Scientist: The target is ribosome maturation factor RimP from Actinomycetota, with the sequence MALVDNLNELLAPVIKASGLLLEEIKVIPVGRSRIISVIVDHEERNLNLDEVAASSRVISEILENYSQLGDNPFTLEVTSPGVDRPLVKAHQWKKNLGRLISIVKVDGEKLIGRLKSLDLDSALLEVKSGEVSILFSEIKRATVEIEFNRKDGDKR

The starting minibinder is EPYFYFNFKYRGSGGLYIEIDLYYRVDENTGEETLERSEIRAYTKDPELEEEIRKEAEEIFERYVKNPKESPPEGGTVEYSVRRRRRRRRR

The two are predicted to dock like this:
Amino acid sequence: MALVDNLNELLAPVIKASGLLLEEIKVIPVGRSRIISVIVDHEERNLNLDEVAASSRVISEILENYSQLGDNPFTLEVTSPGVDRPLVKAHQWKKNLGRLISIVKVDGEKLIGRLKSLDLDSALLEVKSGEVSILFSEIKRATVEIEFNRKDGDKR
Amino acid sequence: EPYFYFNFKYRGSGGLYIEIDLYYRVDENTGEETLERSEIRAYTKDPELEEEIRKEAEEIFERYVKNPKESPPEGGTVEYSVRRRRRRRRR
């Protein structure tokens, strides 16, 4: 019924066929126009610029022929996820094995640890005092922590 | 005229922030995309880092923007955004 729901039904199969995941769609009104914001991701790795650009071309063609958008103008925005996007879905957690994770628990406790492994209902983190297992149900918010390592190999 | 636009955001240590915007014209007949304008913005709260951040922005542009199939950097934050305007309908 809502345009966002119809856009999800329209775009999810096509994005999946391209080897990508559809993370989110938003419709943002801007005056007499709209921004259709689509966040895409990959199950196993980070996307590069070419992959985001290619998906934007495919999505744009589909939306140009989509009658429910009518004749009103729109802008399509296709975005890879930012680091500050919370980890909620299983693939988001899996993709970030070995990364430093910042966690806020439902009881208000905060911790930062390196993601070592995943179980069905829990995550194992390496913290300063050792290893801590945290149930996903105990987590209010989890995000990847920025690691300040400016070296990218031997390029100079 | 139809456009598409790239936005690249990189957040580094010390409050460094680099944003690159690329604006492309899209030929209505061929679909060819031509870079029309580019903007590189780099911000730091530390004036002593101004030359360093300029050099880093140039390296990021050369490595990841001019080589769009290059894998994104590890250990940093990178976001790619592409905006496209809808083509006008023909009747």

Colleague: Every structure here, and every gain or loss in binding, is computed rather than measured.

Scientist: Are G12F, R63E and P68F together harmful or helpful to the binder?

Colleague: Harmful, the prediction suggests. Binder Pro68, in a loop, rests against target Leu49 and Asp50 and hydrogen-bonds to their backbone, while binder Gly12 and Arg63 hardly reach the target. The variant has no reliable placement, so the cause is unclear.

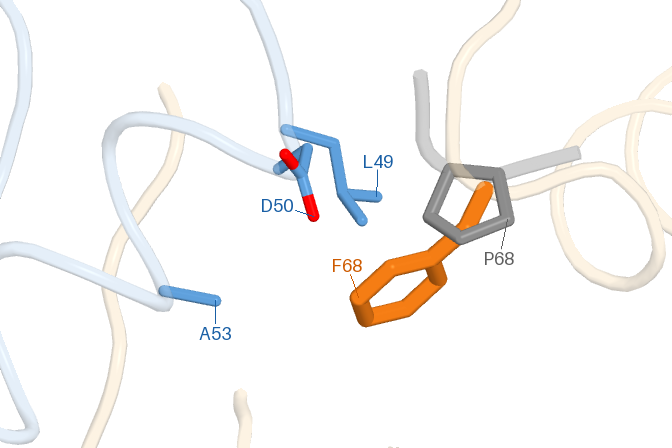
P68F beside target Leu49, Asp50 and Ala53, with the old side chain gray, the new one orange and target residues blue. These views use one predicted model apiece and draw its polar contacts as dashes; the text follows the consensus of the predictions, so the two can differ.

Scientist: Does a design with Y64R and V78I retain, exceed or fall short of the parent sequence's binding?

Colleague: It is predicted to fall short. Binder Tyr64, in the helix, only grazes target Leu49, as binder Val78 does target Ser80 and Pro81. Again the complex is too uncertain to interpret, and the starting sequence remains the parent.

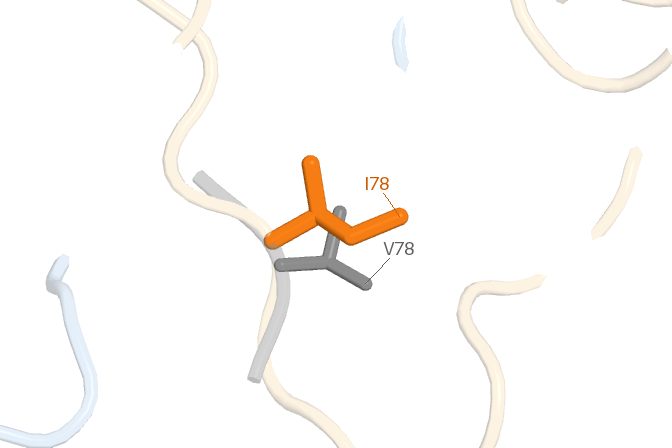
V78I, with no target residue near enough to draw.

Scientist: Do S13A, T77E and R85Y favour or disfavour binding?

Colleague: They strongly favour it in the model. Binder loop position 77 trades packing against target Val83 for a salt bridge to target Arg99. Binder Tyr85 lies against target Thr75, which the arginine only brushed, and binder Ala13 keeps the contact with target Phe148. The new charge pair and packing plausibly outweigh a lost salt bridge from binder Arg89 to target Asp71. All three substitutions enter the parent sequence.

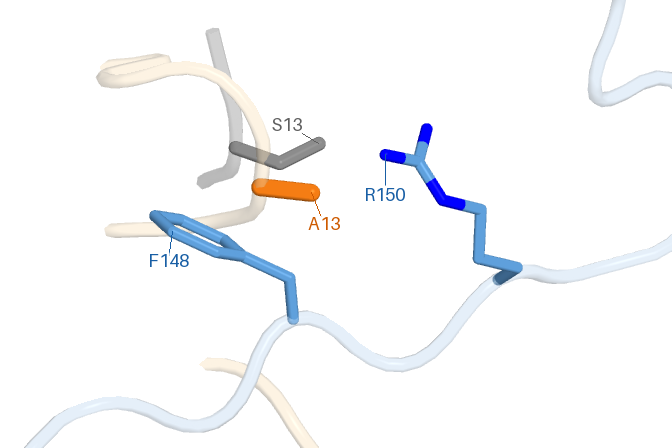
S13A beside target Phe148 and Arg150.

Scientist: Do A13K and R88P make this a better binder?

Colleague: No, a worse one, as predicted. Binder Lys13 still meets target Phe148. In the binder's tail, Pro88 touches target Gly70, Asp71, Asn72 and Phe74, but gives up arginine's salt bridge to Asp71. Wider contact may not repay that lost charge pair.

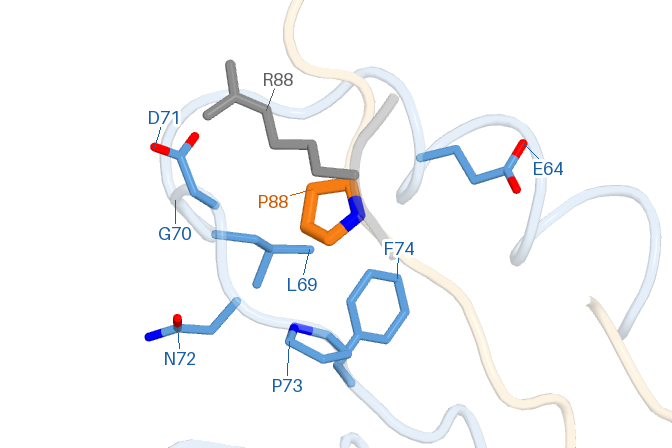
R88P beside target Gly70, Asp71, Asn72 and Phe74.

Scientist: Could E52V and S81N weaken the interaction?

Colleague: Yes, they are expected to. Binder position 52 has no persistent target contact either way. Ser81, on the binder's fourth strand, hydrogen-bonds to and sits against target Thr79, whereas the longer asparagine turns to target Glu77. Binder Pro72 also leaves target Leu47. Serine may simply fit better beside Thr79.

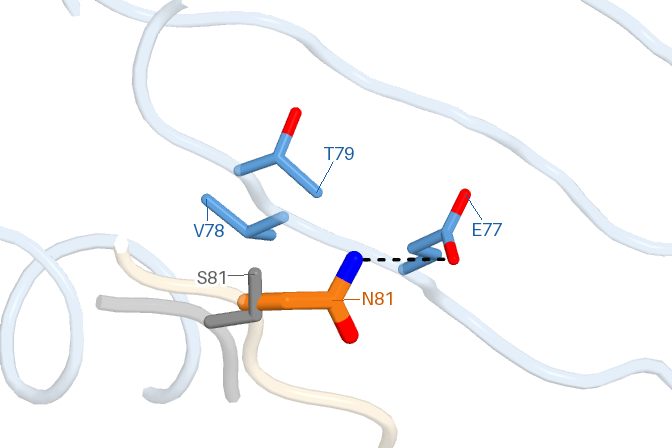
S81N beside target Glu77, Val78 and Thr79.

Scientist: Imagine a version differing from the parent sequence only by R84Y and R89H. How would its affinity compare?

Colleague: Its predicted affinity is lower. Binder Arg84, on the fourth strand, lies against target Ser56 and Arg57, hydrogen-bonding to Ser56. Tyrosine keeps the packing and the backbone bond to target Leu76 but loses the bond to Ser56. Binder position 89 is peripheral either way, so arginine seems to suit 84 despite the positive charge next door.

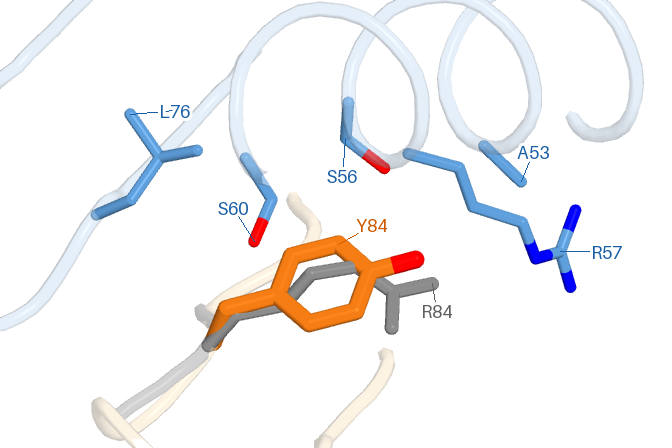
R84Y beside target Ser56, Arg57, Ser60 and Leu76.

Scientist: Are E77T, V82T and Y85R harmful or helpful?

Colleague: Harmful, going by the prediction. The two reversions remove the salt bridge to target Arg99 and the packing on target Thr75. On the fourth strand, binder Thr82 hydrogen-bonds to target Ser56 but loses valine's fit against target Val52 and Ala53, a greasy patch that probably suits a hydroxyl poorly.

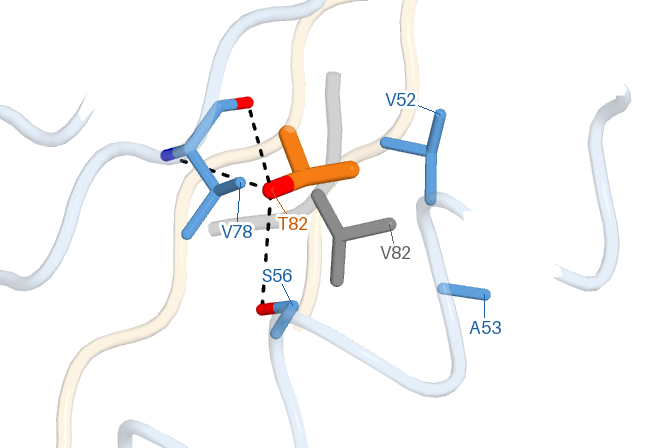
V82T beside target Val52, Ala53, Ser56 and Val78.

Scientist: With G12K and E79Q, is the parent sequence's binding retained, exceeded or reduced?

Colleague: Exceeded, in the model. Binder Gln79 keeps glutamate's contacts with target Thr79 and Gly82, and adds packing on target Pro81 and a hydrogen bond to the backbone of target Ser80. An amide can donate a hydrogen bond where a carboxylate cannot, which may explain the gain, since binder Lys12 finds no lasting partner. Both substitutions carry forward.

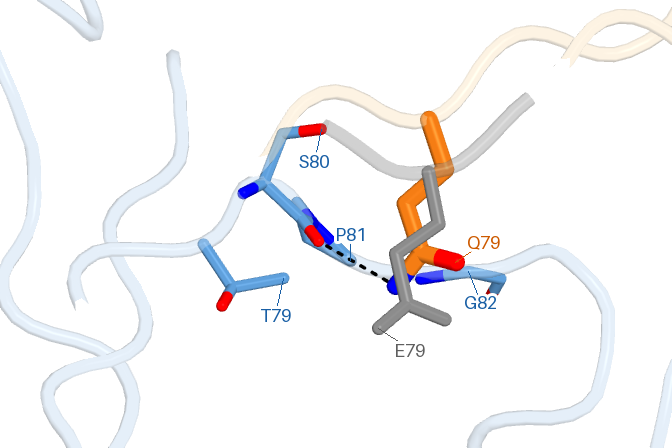
E79Q beside target Thr79, Ser80, Pro81 and Gly82.

Scientist: Do E33K, E77Q and R83H favour or disfavour binding?

Colleague: They are predicted to disfavour it heavily. Each removes a salt bridge: binder Glu33 to target Arg57, binder Glu77 to target Arg99, and binder Arg83 to target Glu77. Binder His83 still hydrogen-bonds to its partner, but the binder shifts position. Complementary charges probably help hold it in place.

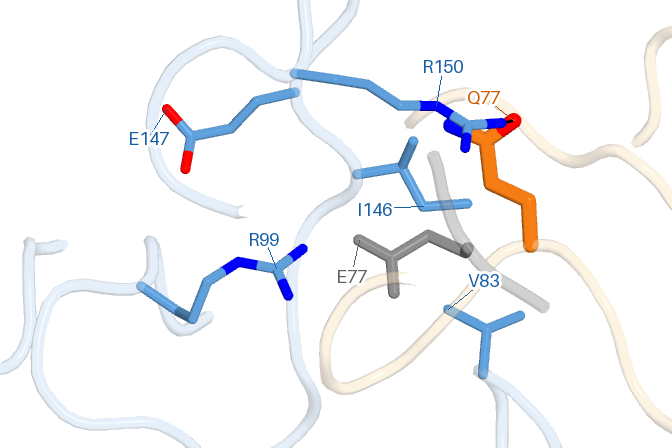
E77Q beside target Val83, Arg99 and Ile146.

Scientist: Do F8W and Y85F improve the binder?

Colleague: No, its predicted binding is far worse. Binder position 8, on the first strand, goes from no stable contact to skimming target Leu49, and binder Phe85 settles against target Thr75, which tyrosine only grazes in this parent. Binder Arg86 loses a hydrogen bond to target Gly70, while binder Arg11 gains a salt bridge to target Asp84. These changes don't explain so large a drop.

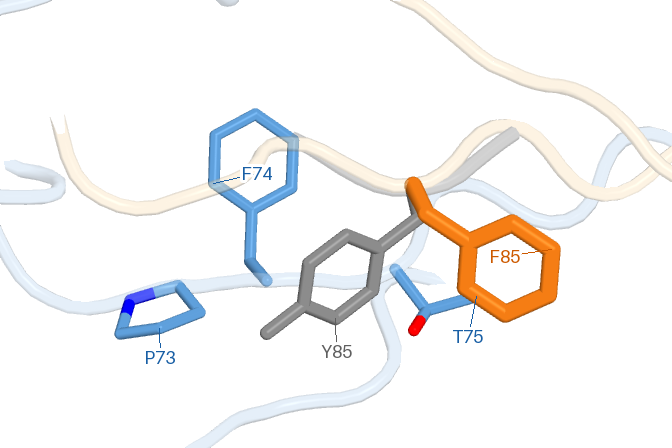
Y85F beside target Pro73, Phe74 and Thr75.

Scientist: Could F6V, K12R and R87S weaken the interaction?

Colleague: Unlikely; the model says they strengthen it. Binder Arg12 lies against target Phe148, where lysine had no steady contact, and arginine's flat guanidinium often suits an aromatic ring. Binder Val6 keeps the contact with target Leu49, and binder Ser87 just brushes target Pro73. The backbones of binder Pro73 and Gly76 also gain hydrogen bonds to target Asn46 and Val83, respectively. The credit can't be divided, and all three join the parent sequence.

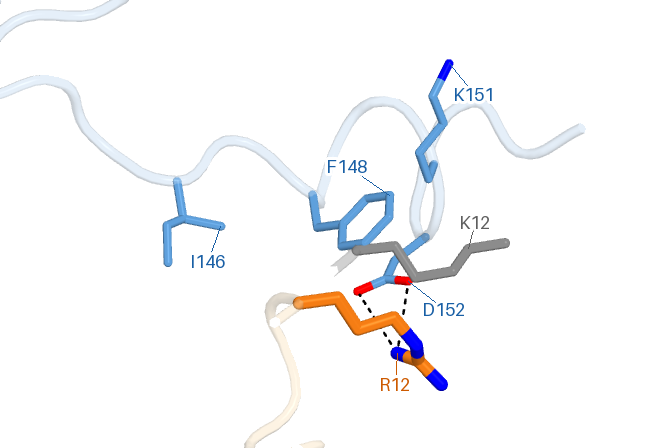
K12R beside target Ile146, Phe148, Lys151 and Asp152.

Scientist: How would affinity compare with only E33Q, E74W and R90E added?

Colleague: It is expected to be much lower. Binder Trp74 gains packing against target Arg99, which glutamate scarcely reached. But binder Gln33 loses the salt bridge to target Arg57, binder Glu90 loses the one to target Asp71, and the binder moves. The added aromatic contact seems a poor exchange.

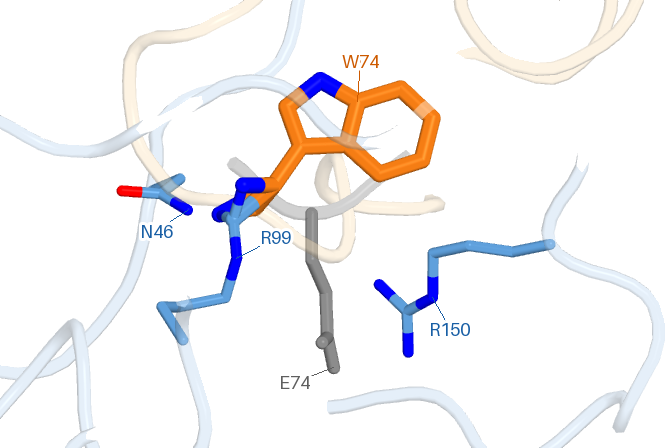
E74W beside target Asn46, Arg99 and Arg150.

Scientist: Are R12N, K69L and R89K harmful or helpful?

Colleague: Harmful, by the computed estimate. Binder Asn12 comes off target Phe148, and binder Lys89 drops the hydrogen bonds that arginine makes in this parent to the backbone of target Glu64 and Asn65. Binder Leu69 preserves the contacts with target Asn48 and Asp50, so the lost arginines are the likelier cause.

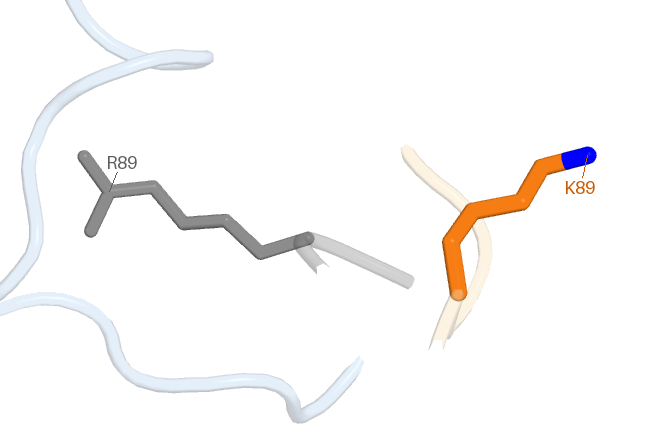
R89K, with the old binder overlaid on the new pose and no target residue near enough to draw.

Scientist: Does a design with R12F, E33Y and V82E retain, exceed or fall short of the parent sequence's binding?

Colleague: It falls far short in the prediction. Binder Phe12 leaves target Phe148, and binder Tyr33 swaps the salt bridge to target Arg57 for packing on target Leu49. Binder Glu82 hydrogen-bonds to target Ser56 but loses target Val52, and a charge is probably unwelcome on that patch. The binder shifts, as in each design that replaces its Glu33.

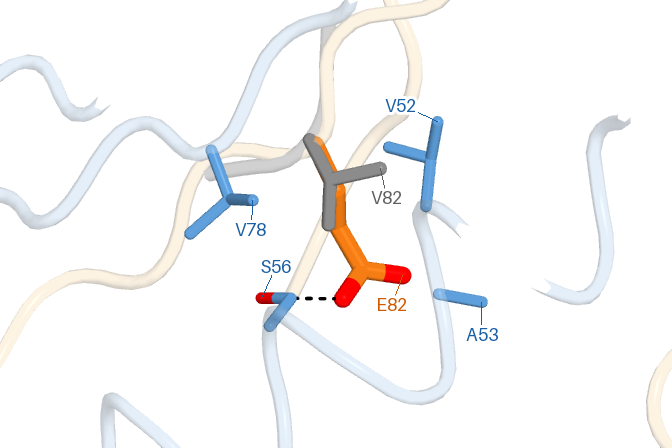
V82E beside target Val52, Ala53, Ser56 and Val78.

Scientist: Do Y10L, A13N and R84S favour or disfavour binding?

Colleague: They sharply disfavour modelled binding. Binder Leu10 loses tyrosine's contact with target Phe148, though binder Asn13 still touches it. Binder Ser84 keeps only the backbone bond to target Leu76, apparently too short to reach target Ser56 and Arg57. The binder's loop also loses its bonds to target Asn46 and Val83.

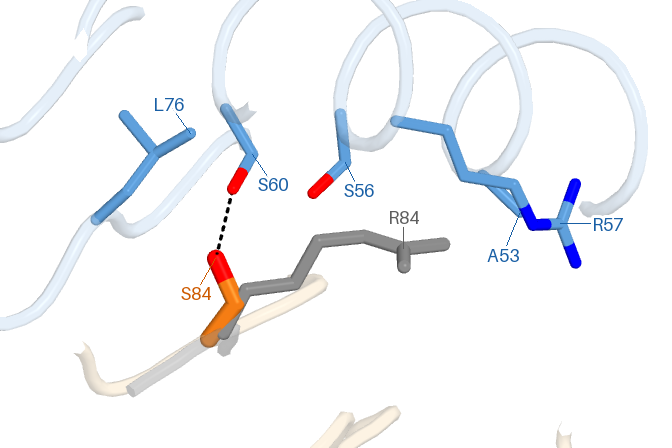
R84S beside target Ser56, Arg57 and Leu76.

Scientist: Do R12E and V82I make a better binder?

Colleague: No, a much worse one, on this prediction. Binder Glu12 still touches target Phe148, and binder Ile82 adds target Ala53 to valine's contacts. Yet binder Val6 comes off target Leu49, and binder Ala13 off Phe148. Either the charge reversal or the extra bulk could be unsettling the fit.

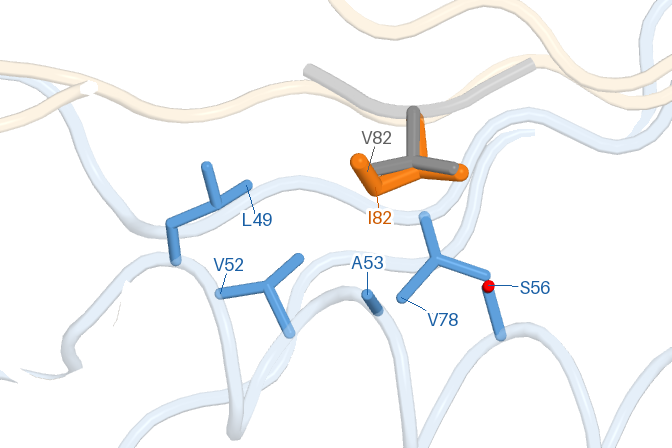
V82I beside target Val52, Ala53, Ser56 and Val78.

Scientist: Could V6F, Q79I and R84N weaken the interaction?

Colleague: Yes, the predicted loss is large. Binder Phe6 still meets target Leu49, but binder Ile79 loses the bond to target Ser80 and retains only target Gly82. Binder Asn84 leaves target Ser56 and Arg57. The binder shifts and loses its backbone bonds to target Val83 and Phe74, suggesting that these side chains help seat the fourth strand.

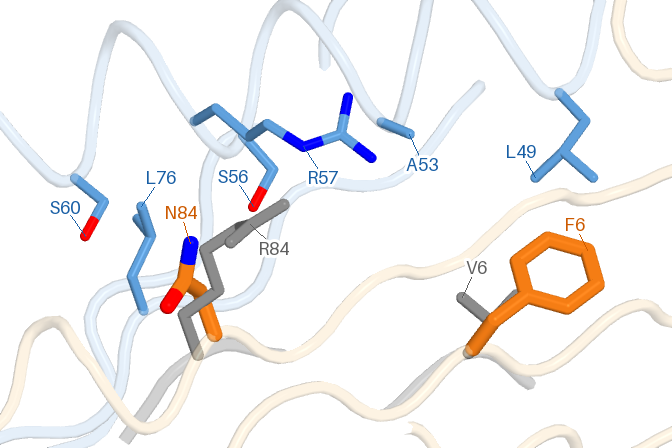
R84N and V6F beside target Leu49, Ala53, Ser56, Arg57 and Leu76.

Scientist: Imagine the parent sequence with only E74L, E77K and R84Q. How would its affinity compare?

Colleague: Its computed affinity is far lower. Binder Gln84 hydrogen-bonds to target Ser56 and Ser60 but lacks arginine's packing. Binder Lys77 adds target Val83 to its contact with target Ile146, yet brings positive charge to the region of target Arg99, which the backbone of binder Leu74 now bonds to. Binder Pro72 leaves target Leu47 and Asn48, and binder Gly76 loses its bond to Val83. The new hydrogen bonds apparently don't compensate.

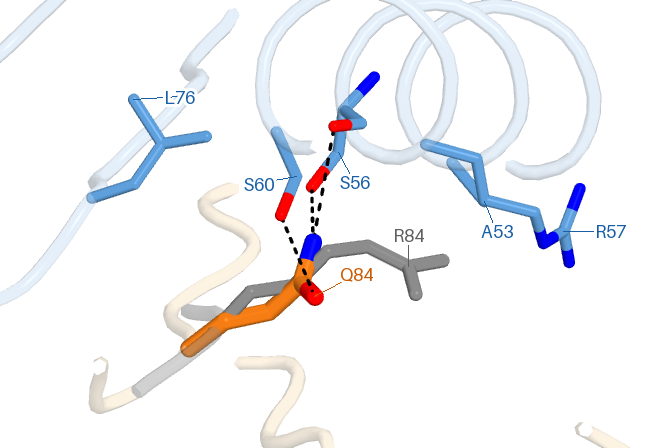
R84Q beside target Ser56, Arg57, Ser60 and Leu76.

Scientist: Which design comes out best overall?

Colleague: The one carrying F6V, G12R, S13A, T77E, E79Q, R85Y and R87S. It is predicted to bind far better than the start, with a confidently modelled interface. Its sequence is EPYFYVNFKYRRAGGLYIEIDLYYRVDENTGEETLERSEIRAYTKDPELEEEIRKEAEEIFERYVKNPKESPPEGGEVQYSVRRYRSRRRR

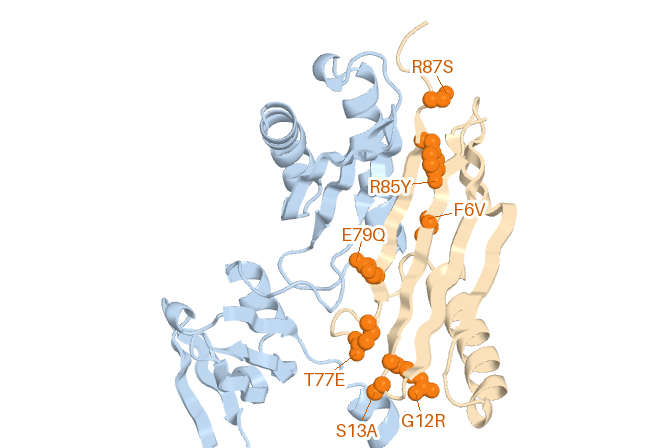
The final complex, with the target pale blue, the binder pale orange and side chains that differ from the start as orange spheres.

Scientist: What does this target want from a binder?

Colleague: The predictions favour a strand paired with the target's, through backbone bonds from binder Tyr80, Val82, Arg84 and Arg86 to target Ser80, Val78, Leu76 and Phe74, respectively. Along that binder strand, they prefer an amide at 79, a small hydroxyl at 81, compact, nonpolar valine at 82, arginine at 83 for target Glu77, and tyrosine at 85. Position 84 seems to need arginine's mix of packing and hydrogen bonding.

Around the strand, binder Val6, Pro68 and Tyr80 cover target Leu49, while binder Tyr10, Arg12 and Ala13 gather at target Phe148. Glutamate is favoured at binder 33, opposite target Arg57, and at binder 77, although its salt bridge to target Arg99 is absent from the final model. Tail arginines reach target Glu64, Asn65 and Asp71.

The predictions argue against breaking the charge pairs, putting polar or larger side chains at binder 82, or replacing binder Arg84 or Arg12. Because the substitutions come in groups, each of these preferences remains an inference.